# Nanobody substitutions against an Embleya HIT domain-containing protein

A loop threonine, hydrogen-bonded to both CDR1 and CDR3 of the starting nanobody, marked the binding site on the target, a HIT domain-containing protein from Embleya.

Target sequence: MPGSGGPGAVSDSCLFCRPGAPDNELVRTAPEIGAGCYVRRDNFPAFVGHVEIVPYRHVERLSDLTAQEWAGMGELLKFIADECFPEHCDTNAYNVGGNVGVPAGQSQPHAHLHVIPRRAGDVADPLGGIRAAFPNFAPHTW

Starting nanobody: EVQLVESGGGVVQPGGSLRLSCVASRITSRNGGMAWYRQTPGNQRDWLATIISSSLTDYADSVKGRFTVSRDNAKNTVYLQMNSLRPEDTALYYCRDLDGQYWGQGTLVTVSS

Modelled complex:
Amino acid sequence: MPGSGGPGAVSDSCLFCRPGAPDNELVRTAPEIGAGCYVRRDNFPAFVGHVEIVPYRHVERLSDLTAQEWAGMGELLKFIADECFPEHCDTNAYNVGGNVGVPAGQSQPHAHLHVIPRRAGDVADPLGGIRAAFPNFAPHTW
Amino acid sequence: EVQLVESGGGVVQPGGSLRLSCVASRITSRNGGMAWYRQTPGNQRDWLATIISSSLTDYADSVKGRFTVSRDNAKNTVYLQMNSLRPEDTALYYCRDLDGQYWGQGTLVTVSS
């Protein structure tokens, strides 16, 4: 860890720096959709069809993406939504999110955005979505 | 449908060089990621190299430093320059379109004295 390469350096220990390697199955790499990013299948999907949008550049935090990379994230999210996660095109519901920093659960030091398809009944109570993962979550009474 | 046609295989002595080509049959390809694999009889295809762009390439450890992948988008062609060839490089070589998951038919490389 001390003396590691700076931001954007390719690391042969970083899964996300190796798009198309055996354990990094790609879904979309074409630059005309989401320049500077690619879509990969999650190796340990939370639900069937779980993918991740990943910048090619080795950058640790989502907040350090360039404006062009963020635009690419948006274009790829639209591609994912429009193309209906191939084996799972029976839903247009999904959660989108990222974990930034070890305390937030980031396990890979390469920024990535999860896109997780959802279906009726996949959990008992989906209310709150991402917020339901936190201990003080309570739906507001209005 | 996209068809991929590999060429450039042949017989070469150890230490020699070959350049393989992979041409997409349809001009409408998106210039997406391409990869090279090889296969020996009775074995699964082994990944060798990936190219996303001229500055975004990756290699398997077994070929790093000896093989170089490149592309010419105007010709819809991806190349694999193979140097310092060894008998264990003898295989059927395939290119693969990573976005569409298409494979070529393969080109045979034989390294023998």
């Amino acid at each position: 860890m001390p003396g590691s390469g700076g931001p954007g350096a390719v690391s042969d220990s970083c899964l996300f720096c190796r798009p198309g390697a055996p354990d990094n199955e790609l879904v979309r790499t074409a630059p005309e959709i989401g320049a500077g990013c690619y879509v990969r299948r999650d190796n340990f999907p939370a639900f069937v069809g779980h993918v991740e949008i990943v910048p090619y550049r080795h950058v640790e935090r989502l907040s350090d993406l360039t404006a062009q990379e963020w635009a690419g994230m948006g274009e790829l999210l639209k591609f994912i939504a429009d193309e209906c996660f191939p084996e799972h095109c029976d839903t247009n519901a999904y959660n989108v999110g990222g974990n930034v920093g070890v305390p937030a659960g980031q396990s890979q030091p390469h920024a990535h955005l999860h896109v997780i398809p959802r279906r009726a009944g996949d959990v008992a109570d989906p209310l709150g979505g991402i917020r339901a993962a936190f201990p003080n979550f309570a739906p507001h009474t209005w | 449908e996209v068809q991929l046609v590999e060429s450039g295989g042949g017989v070469v002595q150890p230490g020699g060089s070959l350049r393989l080509s992979c041409v997409a049959s349809r001009i409408t390809s998106r210039n997406g990621g391409m990869a090279w694999y090889r296969q020996t009889p009775g074995n699964q295809r082994d990944w060798l190299a990936t190219i996303i762009s001229s500055s975004l390439t990756d290699y398997a450890d077994s070929v790093k430093g000896r093989f170089t992948v490149s592309r010419d988008n105007a010709k819809n062609t991806v190349y694999l320059q193979m140097n310092s060839l060894r008998p264990e490089d003898t295989a059927l070589y395939y290119c693969r379109d990573l976005d569409g998951q298409y494979w070529g038919q393969g080109t045979l490389v034989t390294v023998s004295s």

All structures and binding outcomes here were computed, not measured. Numbering runs sequentially along each chain and follows no antibody scheme.

The threonine was target T29. Elsewhere, binder W47 lay against target R18, A21 and P22, and binder I52 against target T29 and Y56. Each variant was built on the best nanobody so far, called the template, and compared with it.

1. D99A removed a CDR3 carboxylate that lay against target R28 and hydrogen-bonded to the backbone and side chain of T29. The predicted effect on binding was strongly negative. The variant could not be placed reliably on the target, probably because an alanine side chain cannot make those hydrogen bonds.

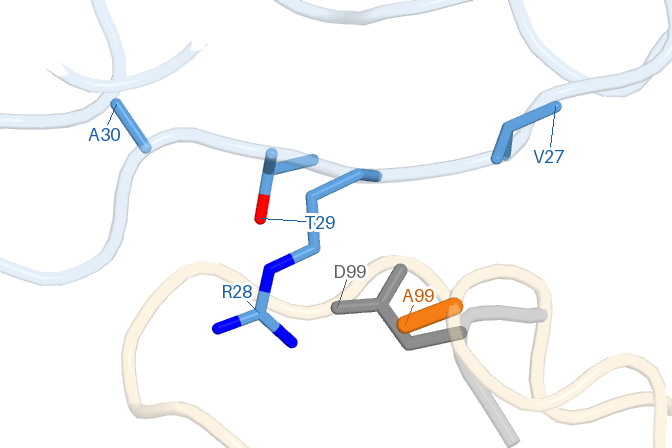
D99A, with the old side chain in gray, the new one in orange and target V27, R28, T29 and A30 in blue. Here and below, any dashes link polar atoms that lie close in one sampled model; only those that persist from model to model count as bonds in the text.

2. G32Q/D99Y enlarged a CDR1 glycine that grazed target T29 and A30 and replaced the aspartate bonded to T29. Carrying both substitutions, the modelled complex appeared far less stable than the template. No dependable binding geometry emerged. Crowding near T29 was plausible, but neither substitution could be singled out.

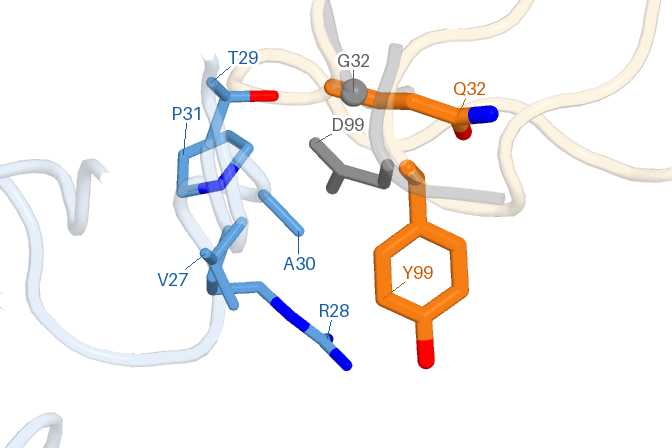
G32Q/D99Y laid onto the template's pose, beside target V27 to P31.

3. D99E lengthened the side chain that met target R28 and T29 by one methylene while keeping its charge. All told, the variant was predicted to bind much more weakly. Its placement was uncertain, and the result suggested that negative charge was insufficient without aspartate's particular reach.

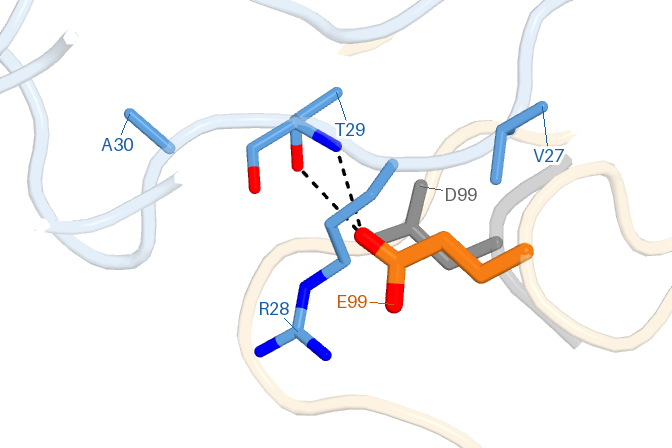
D99E with target V27, R28, T29 and A30.

4. D99Y, this time alone, put a phenol ring where the aspartate had engaged target R28 and T29. The prediction flagged a possible large affinity loss. No convincing complex formed, so tyrosine was damaging even without G32Q. Its hydroxyl probably lay too far from the backbone to stand in for the carboxylate.

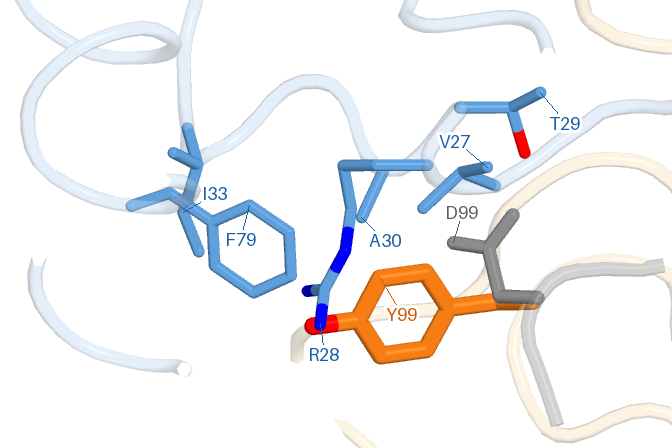
D99Y overlaid on the template's pose, with target V27 to A30, I33 and F79.

5. L56I/D99L moved the branch point of a CDR2 side chain resting on target Y56 and made the partner of target T29 nonpolar. The computed effect on binding was sharply negative. The new contacts could not be assigned. Leucine resembles aspartate in shape but lacks its hydrogen-bonding groups, a likely cause, although the share of L56I remained unknown.

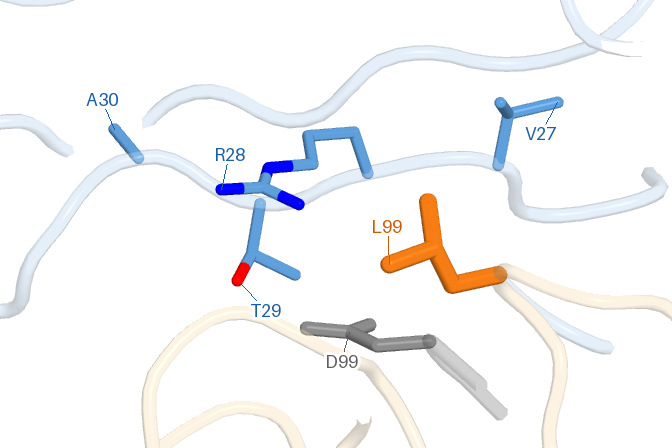
The D99L substitution near target V27 to A30.

6. T50L/L98F enlarged a CDR2 residue that brushed target P19, G20 and A21 and a CDR3 residue seated against target L26. With this pair, the predicted complex looked much less stable than the template. The nanobody found no well-defined orientation. Either larger side chain might have crowded the target loop, and the lost threonine hydroxyl might also have mattered.

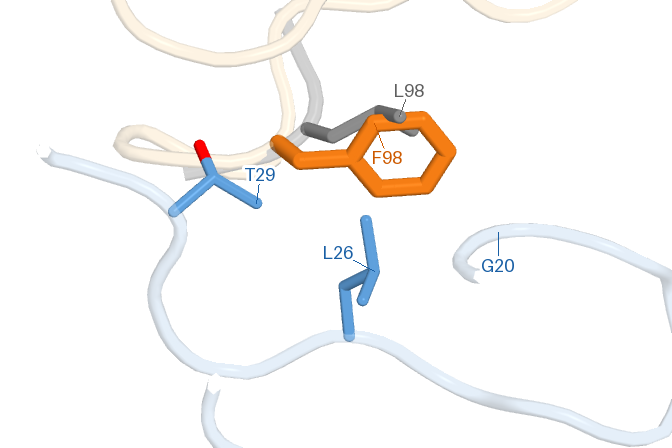
The L98F substitution with target G20, L26 and T29.

7. S54D added a negative charge at a CDR2 position that had no consistent contact with the target. Overall, the variant was predicted to bind more strongly, and it became the template. The aspartate made no lasting contact either, so the contacts did not explain the gain.

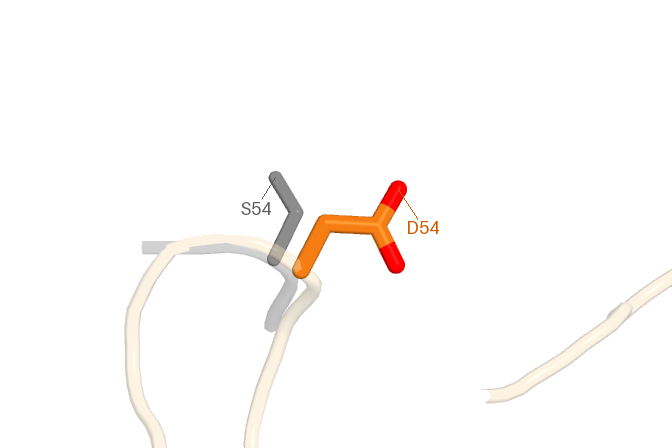
S54D, with no target residue close enough to be drawn.

8. G33P replaced the CDR1 glycine whose backbone hydrogen-bonded to target T29. It was flagged for a possible steep loss of predicted affinity. No trustworthy arrangement was found. Proline adds bulk and restricts the backbone, either of which could have prevented the close approach that glycine allowed.

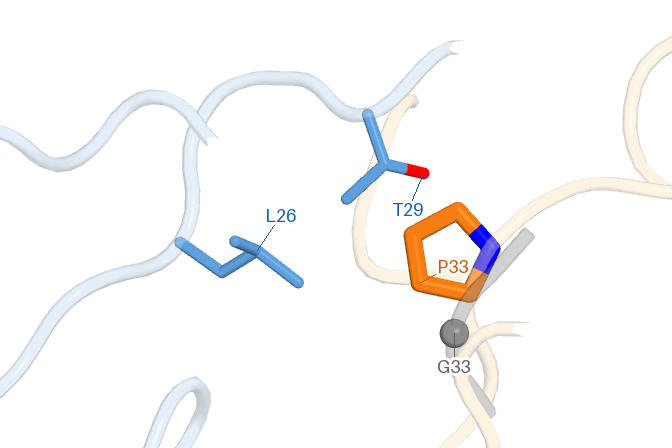
G33P beside target L26 and T29.

9. G33F placed an aromatic ring at the same position, where the backbone had bonded to target T29. The expected effect on binding was heavily negative. The complex was again poorly defined. Phenylalanine keeps the backbone NH that proline lacks, so limited space or a glycine-specific conformation seemed the likelier shared explanation.

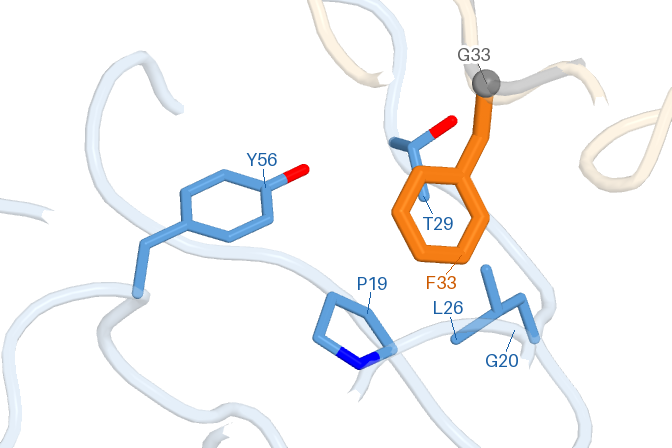
G33F laid onto the template's pose, among target P19, G20, L26, T29 and Y56.

10. D99E/Q101K changed two CDR3 residues. In this template, D99 lay against target R28 and T29 and hydrogen-bonded to T29 and A30, while Q101 bonded to the backbone of target L26. Carrying the pair, the modelled complex appeared far less stable than the template. Its geometry was unresolved. The earlier D99E result made glutamate a likely cause, leaving the role of lysine open.

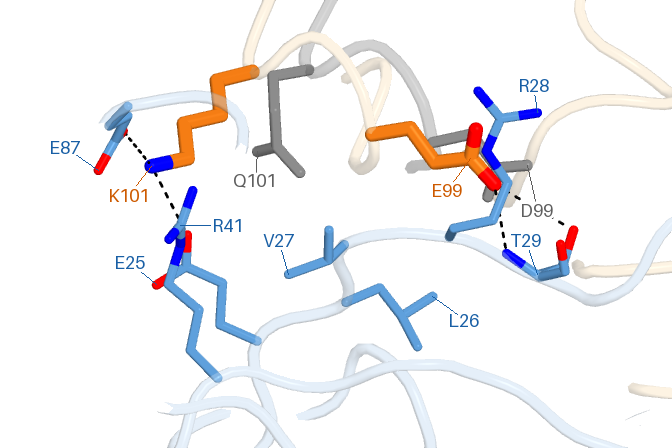
D99E/Q101K with target E25 to T29, R41 and E87.

11. G32M gave a long, flexible side chain to the position that skimmed target T29 and A30. On balance, the variant was predicted to bind far more weakly. It could not be positioned with confidence. Light as the glycine's contact had been, methionine may have lacked room or altered the shape of CDR1.

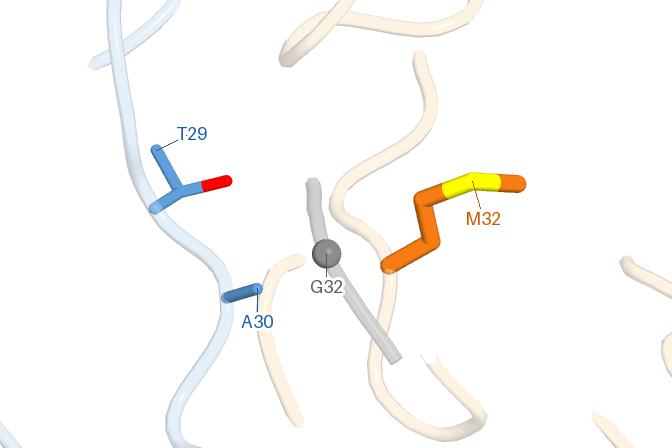
G32M superimposed on the template's pose, near target T29 and A30.

12. D99E was tried alone on the S54D template, extending the side chain that met target R28, T29 and A30. The calculation flagged a possible major affinity loss. Glutamate kept the contacts with R28 and T29 but lost the hydrogen bond to the A30 backbone. Bonds from binder N31 to target E32 and from binder Q101 to target L26 also disappeared, suggesting that the extra length disturbed the surrounding fit.

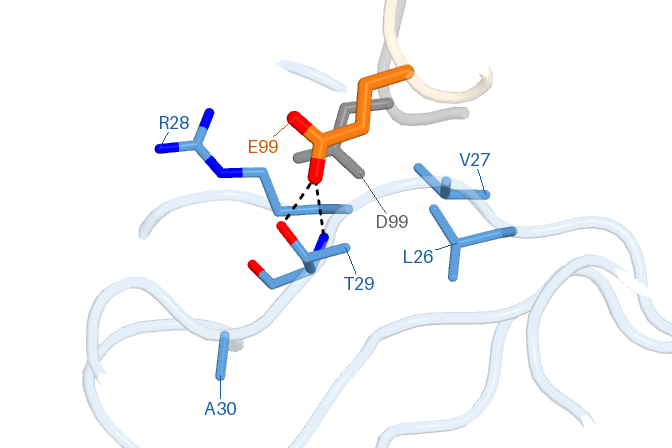
D99E alongside target L26 to A30.

13. D58F exchanged a CDR2 aspartate, salt-bridged to target R18, for an aromatic residue. The predicted effect on binding was positive, and D58F joined S54D in the template. The ring settled against target C17, P19 and Y56, and the nanobody shifted. Binder Y37 and T50 gained hydrogen bonds to the backbones of target G20 and P19, respectively, while binder W47 traded contact with target P22 for G20. Nonpolar packing and the new bonds apparently outweighed the salt bridge, an interaction often worth little when exposed to water.

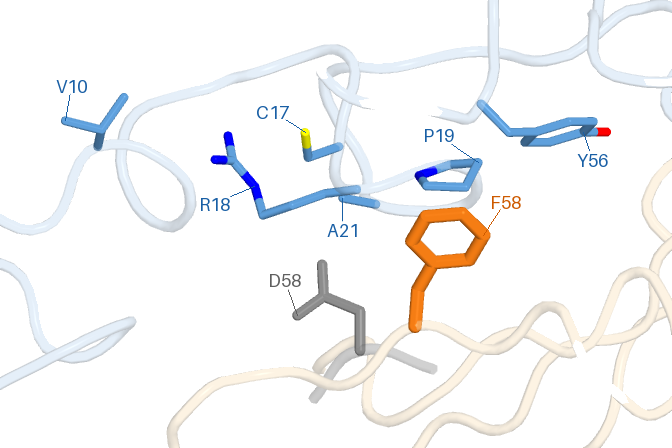
D58F with target C17, R18, P19 and Y56 among the residues drawn.

14. G33L/D99N altered both residues that hydrogen-bonded to target T29, adding bulk to one and neutralizing the other. With these substitutions, the computed complex looked much less stable than the template. No reliable contacts could be read. Earlier results at position 33 made leucine a sufficient explanation, so the tolerance for asparagine at 99 stayed unknown.

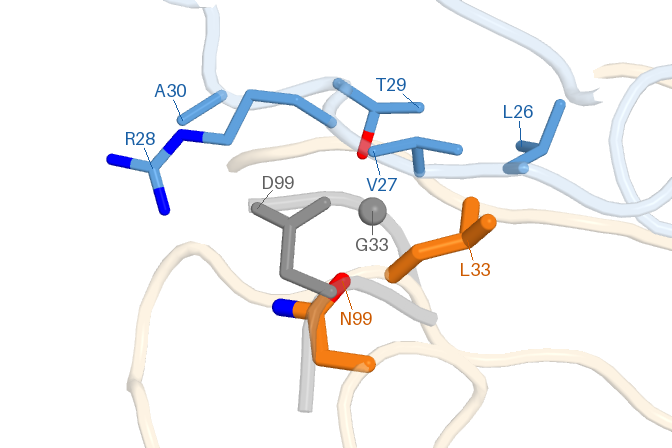
G33L/D99N next to target L26 to A30.

15. D99F put a nonpolar ring in place of the aspartate that touched target R28 and bonded to T29. Taken as a whole, the variant was predicted to bind much more weakly. The ring spread over target L26 to T29 without the hydrogen bonds. The nanobody moved, and its T50, F58 and L98 lost packing against target P19, C17 and G20, respectively. Broader local contact seemed a poor substitute for a polar anchor.

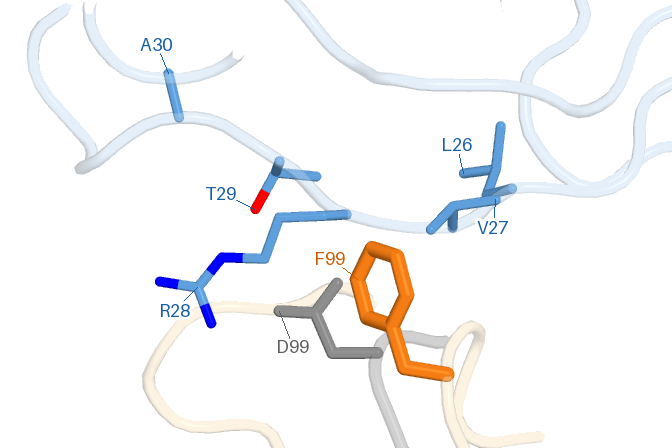
D99F with target L26, V27, R28, T29 and A30.

16. R30L/G32S changed two CDR1 residues. R30 had been near the like-charged target R28 in the starting design but had no persistent contact in this template, and G32 grazed target T29 and A30. The prediction flagged a possible affinity gain, and both substitutions entered the template. L30 made no regular contact, S32 only brushed T29, and binder L98 lost its packing against target G20. Removing a positive charge might have helped, but the contacts did not account for the gain, and neither substitution was tested alone.

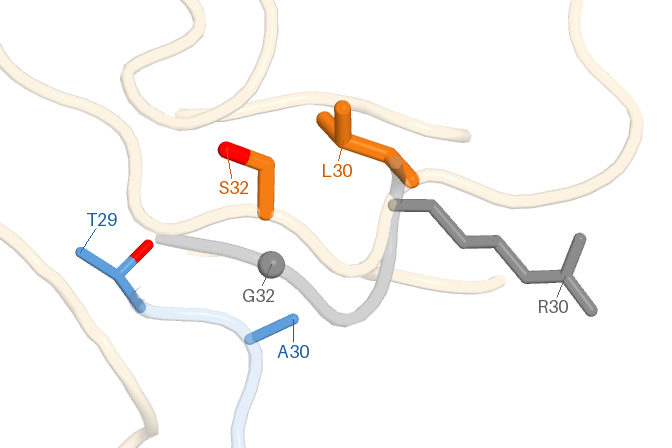
R30L/G32S with target T29 and A30.

17. L56W/D99I enlarged the leucine resting on target Y56 and replaced the aspartate bonded to target T29 and A30. The modelled effect on binding was strongly negative. In a shifted complex, W56 lay against target G36 and Y56, and I99 against L26, V27 and R28. Binder N31 and Q101 gained hydrogen bonds to target T29 and E25, respectively, and binder L98 regained target G20. These additions apparently could not offset the lost bonds from binder D99 and G33, although tryptophan may also have contributed.

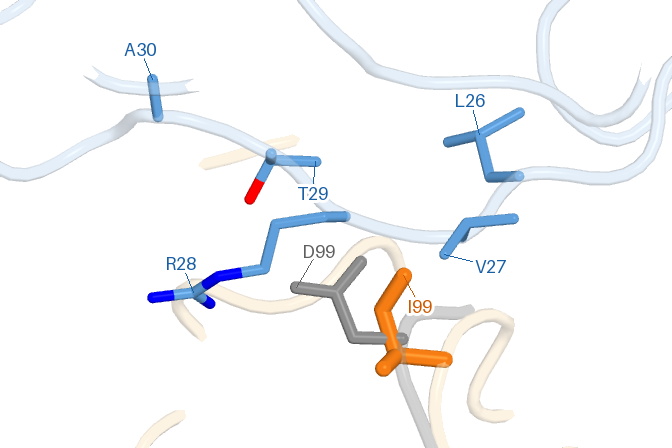
The D99I substitution beside target L26 to A30.

18. L56V/L98W shortened the leucine against target Y56 and enlarged the one against target L26. Carrying both, the predicted complex appeared far less stable than the template. No credible binding mode emerged. As with T50L/L98F, an aromatic residue at 98 may have been too large, but the accompanying substitution prevented a firm conclusion.

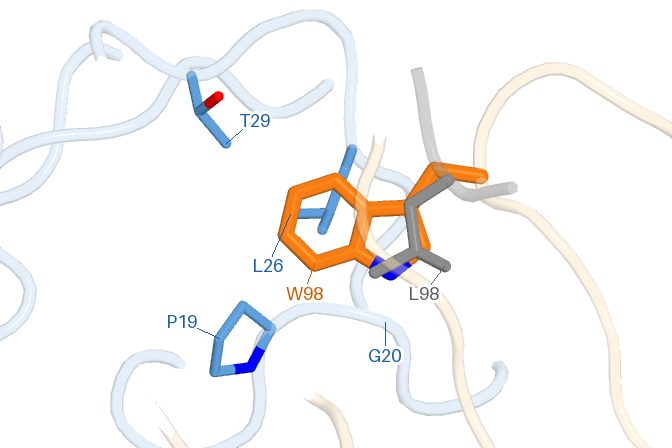
The L98W substitution with target P19, G20, L26 and T29.

The best design overall was variant 16, which carried R30L/G32S/S54D/D58F. It had a confidently modelled interface and was predicted to bind far better than the starting nanobody.

Final nanobody: EVQLVESGGGVVQPGGSLRLSCVASRITSLNSGMAWYRQTPGNQRDWLATIISDSLTFYADSVKGRFTVSRDNAKNTVYLQMNSLRPEDTALYYCRDLDGQYWGQGTLVTVSS

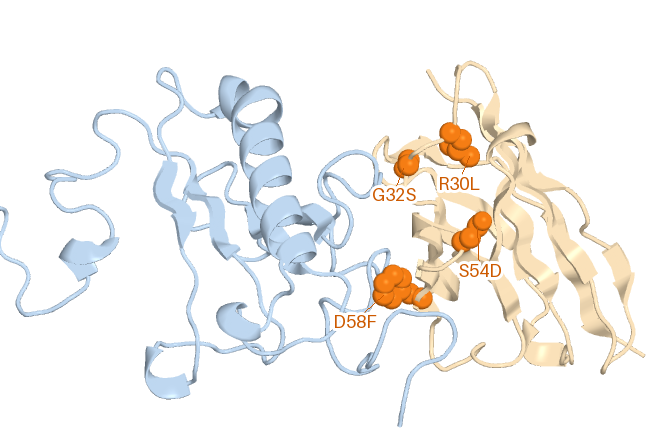
The whole final complex, with the target in pale blue, the binder in pale orange and side chains that differ from the start as orange spheres.

The predictions favored a binder anchored on target T29. Binder D99 lay against target R28 and hydrogen-bonded to the T29 side chain and the backbones of T29 and A30, while binder G33 reached T29 through its own backbone. Every variant that changed either position fared far worse, even with glutamate at 99.

Around target P19 and Y56, the models preferred phenylalanine to aspartate at binder position 58, alongside the aliphatic I52 and L56. Binder Y37 and T50 offered hydroxyls to the target backbone at G20 and P19, binder W47 covered target R18, G20 and A21, and binder L98 rested on target L26. Binder D61 sat near the like-charged target D12, a possible repulsion that went untested. S54D and the R30L/G32S pair were favored without a clear structural reason.

The predictions argued against replacing the short carboxylate at binder position 99, adding a side chain at 33 or placing a long one at 32. With less certainty, since these positions changed only in paired substitutions, they also favored keeping threonine at 50 and leucine at 56 and 98.